# Antibody mutations on the surface of a FeoA protein

The antibody Fv described here covers a patch of strands and neighboring loops on a FeoA family protein from Cytophagales. The surface is largely nonpolar, with backbone groups available for hydrogen bonds.

Target sequence: MSNSRFTADMATPHQKMEIQDIQNSDIAVKLLEMGFMPGKTLTLLYIAPLGDPLAFQLGDSMIALRKKEAQMVGVSHMKLVVQ

Starting Fv: VH: QVQLVQSGAEVKKPGASVKVSCKASGYTFTNSIISWVRQAPGQGLEWMGVIFANGITFYAQKLQGRVTMTTDTSTSTAYMELRSLRSDDTAVYYCARYWEDTIDVWGQGTTVTVSS VL: DIQMTQSPSSLSASVGDRVTITCRASEDIRSWLSWYQQKPGKAPKLLIYAASTLQTGVPSRFSGSGSGTDFTLTISSLQPEDFATYYCQQNYIGETFGQGTKLEIK

In silico complex, binder last:
């Protein structure tokens, strides 16, 4: 099977996304408690030079995730944000 | 109004360490990213690294192993410690808030002089 | 790493002049570029972000343009308080500053 699932760590800088699911893992409860829930808008605001960590805007909060944590957040493109 | 207020000037000898503080006010500290930038006399701005309010960091490769950045969310304060100081570490050290799209607020700077 | 190259390194100009400063990125940074002004002994001050968006409180004689790899800061009519050093910065991936452009009074 192709590995076609789009996750938050794959976004381009400043991309807006919609959360589709949270992958079942040891950190899923923590992510849900921080507000990573299906239907929420997520914006990638900062990528460190090696792609880890990443910082996201989620509602009123800015939340830093390790790349492995961001991989647990399934997303879809909402629309392209030009700047 | 958003402010970043840094600790005072330091004079150090080679081999010593320095720890600069950066106290934030006027906004919710747990929602920001603090970048540290230094500027040697007569030179341009050099990015040192970044710390997130939850303690995650990324350091410029040149400084890896010599720098530690931390935060204390209870006091809304960020810290940058540079160890094994050399004369070419003489600089003004700035903390700066990265907010949404860019760095929008800078601290006043902390002069660190490293001399024998 | 994304490298930023400014030109010129310095220039002299008179009050009332139109001044342009350029910044080139080593790779496509879309429009994620900021311009800062720094006066001697002071911290840098944000002028423009997202290539062309003027920061609140910055005079309209400052403008920015460009996308991709080539960016320009323009001061349409130079004022005495504009003599300073100017830096560009990319924030597409990580943060990288240009080397600076010193603007002096002629």
């Amino acid at each position: 099977m192709s590995n076609s699932r789009f996750t938050a760590d794959m976004a381009t800088p400043h991309q807006k996304m919609e959360i589709q699911d949270i992958q079942n893992s040891d950190i899923a409860v923590k992510l849900l408690e921080m507000g990573f829930m299906p239907g929420k808008t997520l914006t990638l605001l900062y990528i460190a030079p090696l792609g880890d960590p990443l910082a996201f805007q989620l509602g009123d909060s800015m939340i830093a995730l390790r790349k492995k944590e961001a991989q647990m957040v399934g997303v879809s493109h909402m629309k392209l944000v030009v700047q | 109004q958003v402010q970043l207020v840094q600790s005072g000037a330091e004079v150090k000898k080679p081999g010593a360490s320095v720890k600069v503080s950066c106290k934030a006010s006027g906004y919710t500290f747990t929602n920001s990213i603090i970048s540290w930038v230094r500027q040697a006399p007569g030179q341009g701005l050099e990015w040192m690294g970044v710390i997130f309010a939850n303690g995650i960091t990324f350091y410029a490769q040149k400084l890896q192993g010599r720098v530690t950045m931390t935060t204390d969310t209870s006091t809304s304060t960020a810290y940058m410690e540079l160890r094994s100081l050399r004369s070419d570490d003489t600089a003004v050290y700035y903390c700066a808030r990265y907010w949404e799209d860019t760095i929008d607020v800078w601290g006043q700077g902390t002069t660190v002089t490293v001399s024998s | 790493d994304i490298q930023m190259t400014q030109s010129p390194s310095s220039l002299s100009a008179s009050v009332g002049d139109r001044v342009t400063i350029t910044c080139r990125a080593s790779e496509d940074i879309r429009s994620w570029l900021s311009w800062y002004q720094q006066k001697p002994g002071k911290a840098p001050k944000l002028l423009i972000y997202a290539a062309s968006t003027l920061q609140t409180g910055v005079p309209s004689r400052f403008s920015g343009s460009g996308s991709g790899t080539d960016f320009t800061l323009t001061i349409s009519s130079l004022q005495p308080e504009d003599f300073a050093t100017y830096y560009c910065q990319q924030n597409y991936i990580g943060e990288t500053f240009g080397q600076g452009t010193k603007l002096e009074i002629k």

All structures and binding outcomes here come from computation rather than experiment. Numbering runs sequentially along each chain, with no antibody numbering scheme. Binder residues are marked heavy or light, and the others belong to the target. Each variant is built on the running best and compared with it.

## Light E95Y

Light E95, in CDR-L3, hydrogen-bonds to target Y46 and packs against it. Does light E95Y make the Fv a weaker binder?

Yes, it is predicted to be far weaker, and the starting design stays. No reliable pose emerges. Tyrosine probably cannot reproduce the carboxylate's hydrogen bond and may crowd Y46.

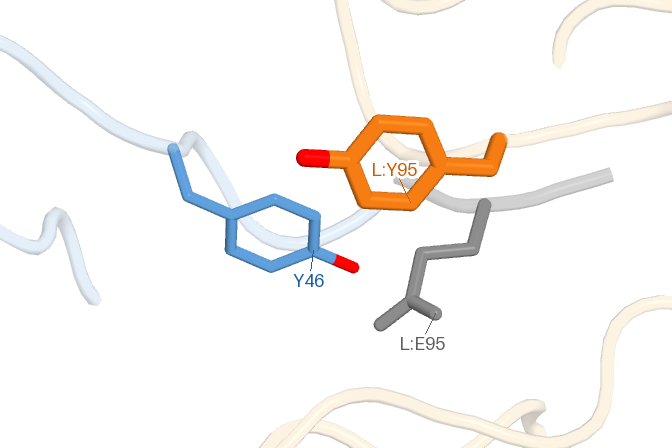
Light E95Y beside target Y46, with the old side chain gray, the new one orange and the target blue. Only one of the repeated predictions is pictured each time, with dashes for its possible hydrogen bonds; the text counts only contacts that most of the models share.

## Heavy I103L

Heavy I103, in CDR-H3, has no lasting contact with the target. How does heavy I103L affect affinity?

Predicted affinity increases, and this becomes the running best. Leucine makes no lasting contact either, but the pose shifts. Heavy F52 gains L45 and M62, and heavy N54 bonds to the M62 backbone. Heavy I33 leaves Y46 and M62, and heavy N31 loses its bond to the D60 backbone. The altered branching may act indirectly, by resettling the loop.

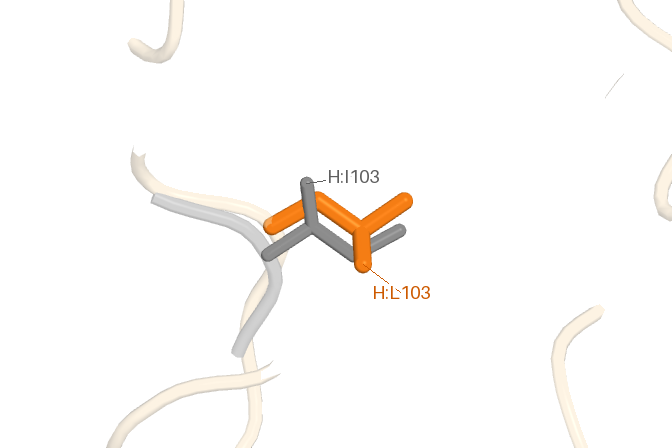
Heavy I103L, with the old binder laid onto the new pose.

## Heavy I56F

Heavy I56, in CDR-H2, rests on M62, I63 and A64. Should we expect heavy I56F to improve the binder?

No, expect a steep decline, so isoleucine stays. Phenylalanine keeps I63 and A64 but loses M62. A flat ring probably fits this strand less well than a compact, branched side chain.

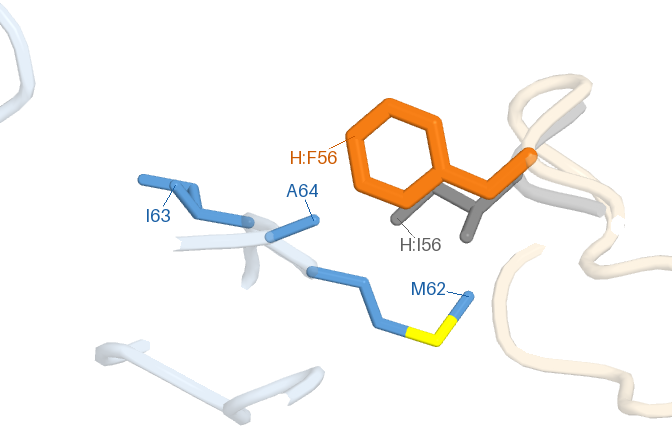
Heavy I56F with target M62, I63 and A64.

## Heavy V50P + heavy E100D

Heavy V50, in CDR-H2, packs against Y46, while heavy E100, in CDR-H3, grazes H14. Would heavy V50P + E100D hurt binding?

Yes, the pair is predicted to hurt badly and is dropped. Proline still meets Y46, but aspartate has no stable partner. Light E95 stops packing on Y46, heavy W47 starts, and light W32 trades P13 for H14. Proline may strain the backbone, though neither mutation is tested alone.

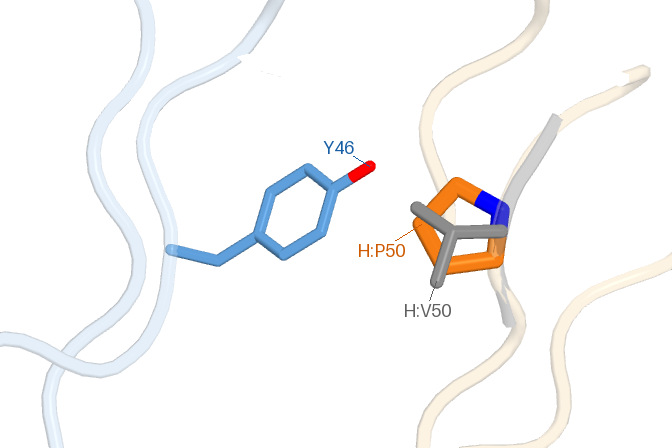
Heavy V50P beside target Y46.

## Heavy F52H

Heavy F52, in CDR-H2, lies against L45, Y46, A55 and M62. Is heavy F52H a neutral change?

No, it is predicted to be very detrimental, and phenylalanine stays. The complex has no convincing pose. A smaller, polar ring probably suits this greasy patch poorly.

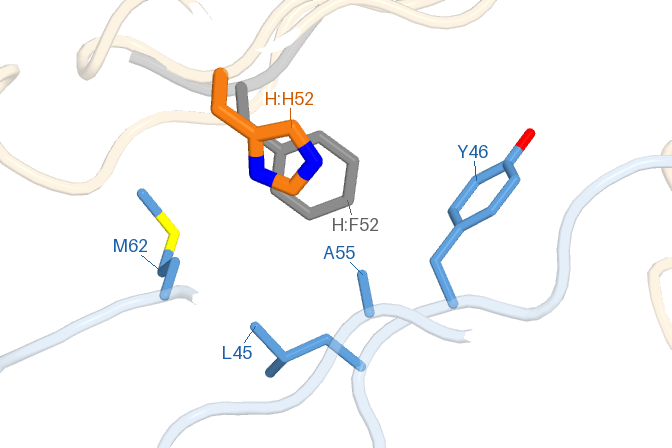
Heavy F52H, laid onto the earlier design's pose, with target L45, Y46, A55 and M62.

## Heavy Y98G

Heavy Y98, in CDR-H3, packs against Y46. Does heavy Y98G hurt or help?

It hurts greatly in the prediction and is discarded. No dependable pose is found. Losing the ring likely leaves a gap beside Y46 and may loosen the loop.

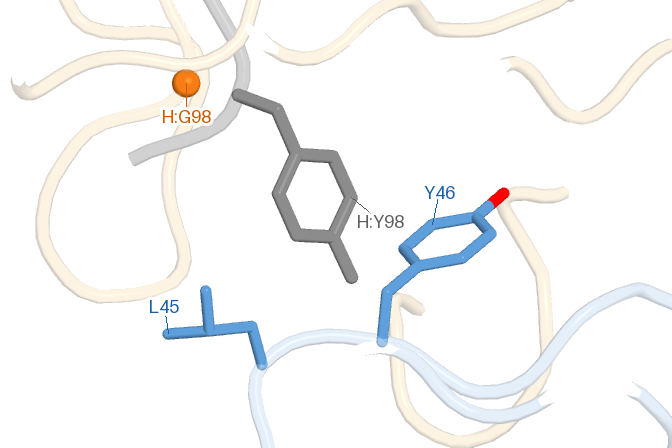
Heavy Y98G with target L45 and Y46.

## Light G94N

Light G94, in CDR-L3, makes a backbone-to-backbone hydrogen bond with I47. Does light G94N weaken binding?

Yes, modelled binding is much weaker, so glycine stays. The pose becomes uncertain. Glycine's small size and flexibility may make this close backbone approach easier.

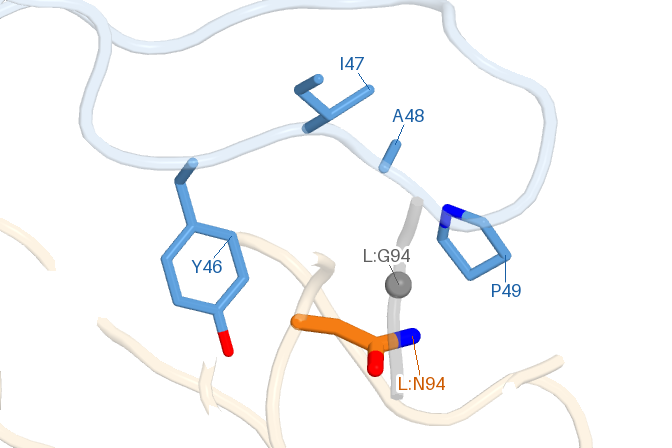
Light G94N with target Y46, I47, A48 and P49.

## Light W32Y

Light W32, in CDR-L1, sits against P13. What does light W32Y do to affinity?

Computed affinity rises, making this the running best. Tyrosine packs on T12 and P13, and hydrogen-bonds to T12 and the P13 backbone. It seems to suit this loop by pairing a ring for the proline with a hydroxyl for nearby polar groups.

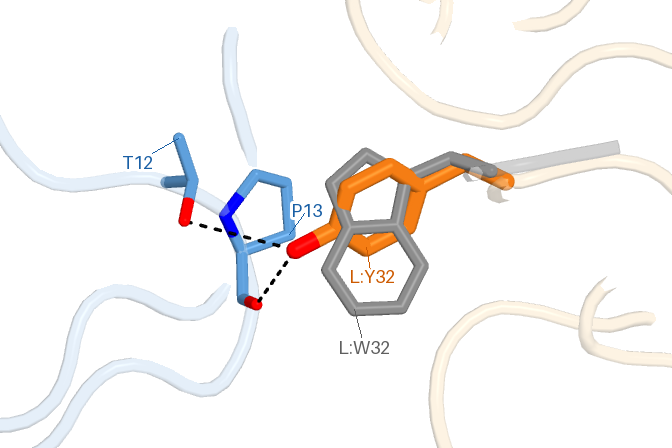
Light W32Y with target T12 and P13.

## Light R30S

Light R30, in CDR-L1, leans on T12. Would light R30S give a better binder?

No, expect a much poorer one, and arginine stays. Serine has no lasting target contact. Across the interface, heavy F52 trades L45 for P53 and A64, and heavy N54 moves its hydrogen bond from the M62 backbone to that of A64. A longer side chain at T12 may help steady the pose.

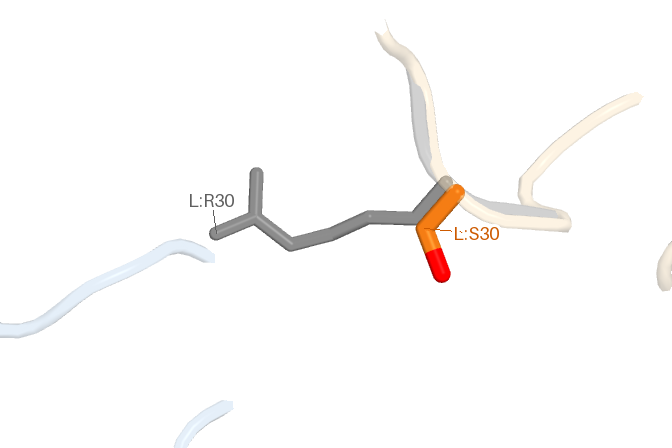
Light R30S, with the old binder laid onto the new pose.

## Light G94D + light E95M

Light G94 bonds to the I47 backbone, and light E95 bonds to and packs against Y46. Would light G94D + E95M hurt how the Fv sticks?

Yes, severely, according to the prediction, and neither is kept. No trustworthy pose remains. Methionine lacks the carboxylate and aspartate may hinder the backbone approach, but their effects cannot be separated.

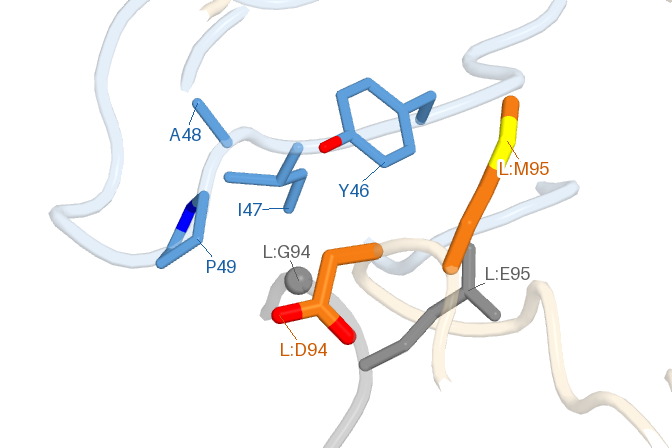
Light G94D + E95M with target Y46, I47, A48 and P49.

## Heavy T28S + heavy D101T

Heavy T28, in CDR-H1, makes no lasting target contact, and heavy D101, in CDR-H3, packs against P13. Is heavy T28S + D101T neutral for binding?

No, it is predicted to be beneficial, and both enter the running best. Serine also lacks a steady partner, threonine keeps P13, and heavy N31 gains M62. An uncharged side chain may sit more comfortably against proline, but the gain can be credited only to the pair.

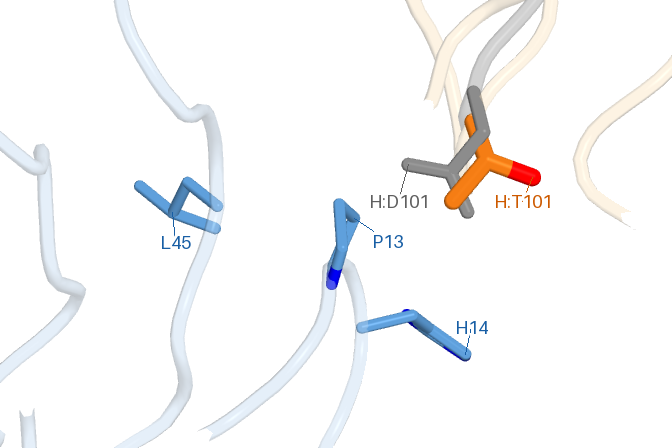
Heavy D101T with target P13, H14 and L45.

## Heavy Y98R + light I93G

Heavy Y98 rests on Y46, and light I93, in CDR-L3, on I47 and P49. Does heavy Y98R + light I93G help or hurt?

It is predicted to hurt a great deal, and both are dropped. Arginine keeps Y46 and bonds to the L45 backbone, while glycine only skims I47, A48 and P49. Heavy E100 and T101 gain hydrogen bonds to H14, but heavy I56 loses I63 and A64. The new polar contacts apparently cannot repay the lost packing, whichever mutation matters more.

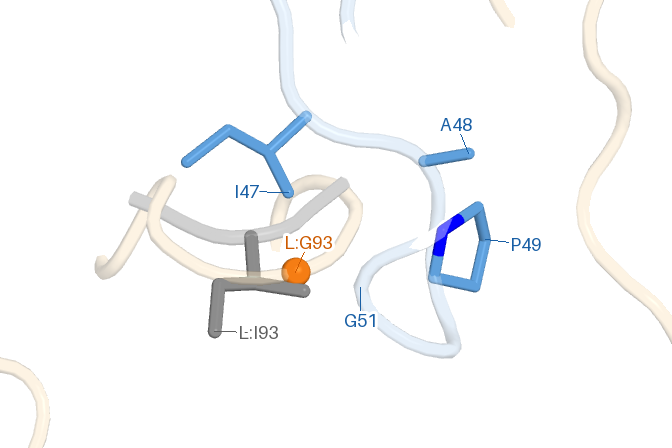
Light I93G with target I47, A48, P49 and G51.

## Light R30Y + light G94E

Light R30 now just brushes T12, and light G94 bonds to the I47 backbone. Does light R30Y + G94E make a weaker binder?

Yes, weaker by prediction, so the running best stands. Tyrosine packs on T12. Glutamate preserves the backbone bond and reaches P49, which light I93 loses. A side chain can therefore fit at light position 94, and the contacts do not clearly explain the decline or show which mutation causes it.

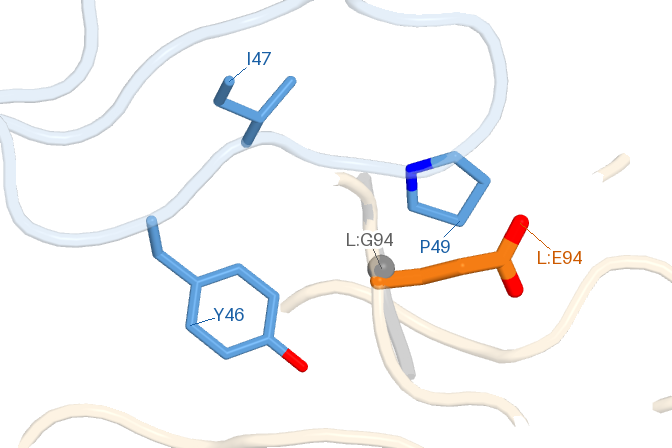
Light G94E with target Y46, I47 and P49.

## Heavy Y98D

Heavy Y98 lies against Y46. How does affinity respond to heavy Y98D?

Predicted affinity falls sharply, and tyrosine stays. Aspartate hardly reaches Y46, and light E95 loses its hydrogen bond there. Heavy T101 leaves P13 and, like heavy E100, bonds to H14. Taken with the glycine and arginine variants, this suggests that an aromatic ring matters here.

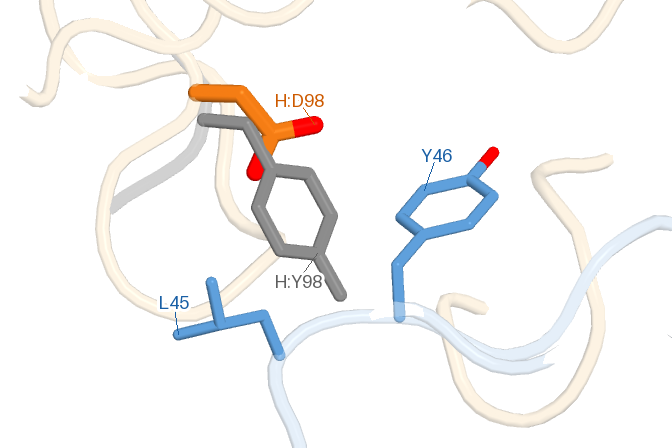
Heavy Y98D with target L45 and Y46.

## Light N91Q

Light N91, in CDR-L3, makes glancing contact with P13. Should light N91Q improve binding?

No, expect no meaningful change, and asparagine stays. Glutamine touches P13 just as faintly, although heavy Y98 gains a bond to the L45 backbone. Either amide probably contributes little directly.

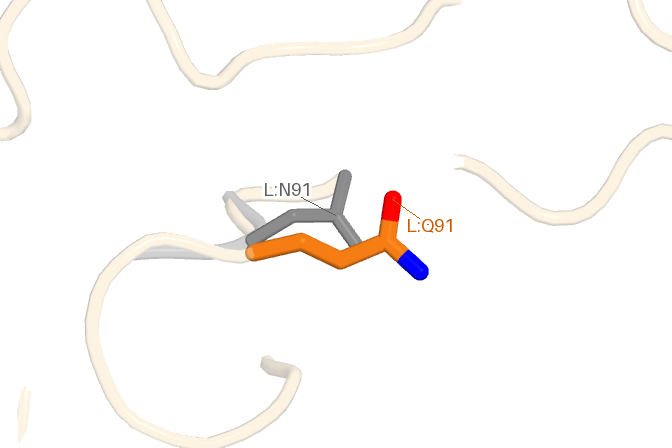
Close-up of light N91Q.

## What this target wants from a binder

The best design carries heavy T28S + D101T + I103L and light W32Y. It is predicted to bind far better than the start, and its modelled interface is confident.

Final Fv: VH: QVQLVQSGAEVKKPGASVKVSCKASGYSFTNSIISWVRQAPGQGLEWMGVIFANGITFYAQKLQGRVTMTTDTSTSTAYMELRSLRSDDTAVYYCARYWETTLDVWGQGTTVTVSS VL: DIQMTQSPSSLSASVGDRVTITCRASEDIRSYLSWYQQKPGKAPKLLIYAASTLQTGVPSRFSGSGSGTDFTLTISSLQPEDFATYYCQQNYIGETFGQGTKLEIK

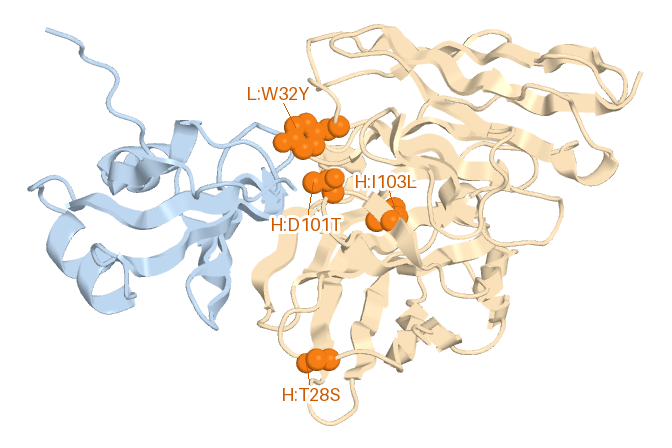
The final complex, target pale blue and binder pale orange, with side chains that differ from the start as orange spheres.

The predictions favor enclosing target Y46, with aromatic rings at heavy F52 and Y98 and a hydrogen-bonding carboxylate at light E95. They favor branched, nonpolar heavy I56 along M62 to A64, and glycine at light position 94 against the I47 backbone. Light I93 on I47 and P49 and heavy V50 on Y46 also look worth keeping, though each is changed only as part of a pair.

At the T12 and P13 loop, the predictions prefer light Y32, with its ring and hydroxyl, and arginine over serine at light position 30. Heavy L103 shows that a residue away from the target can also matter.

They argue against polar or small replacements for the rings around Y46, against a bulky ring at heavy position 56 or light position 95, and against giving up nonpolar packing for hydrogen bonds to H14.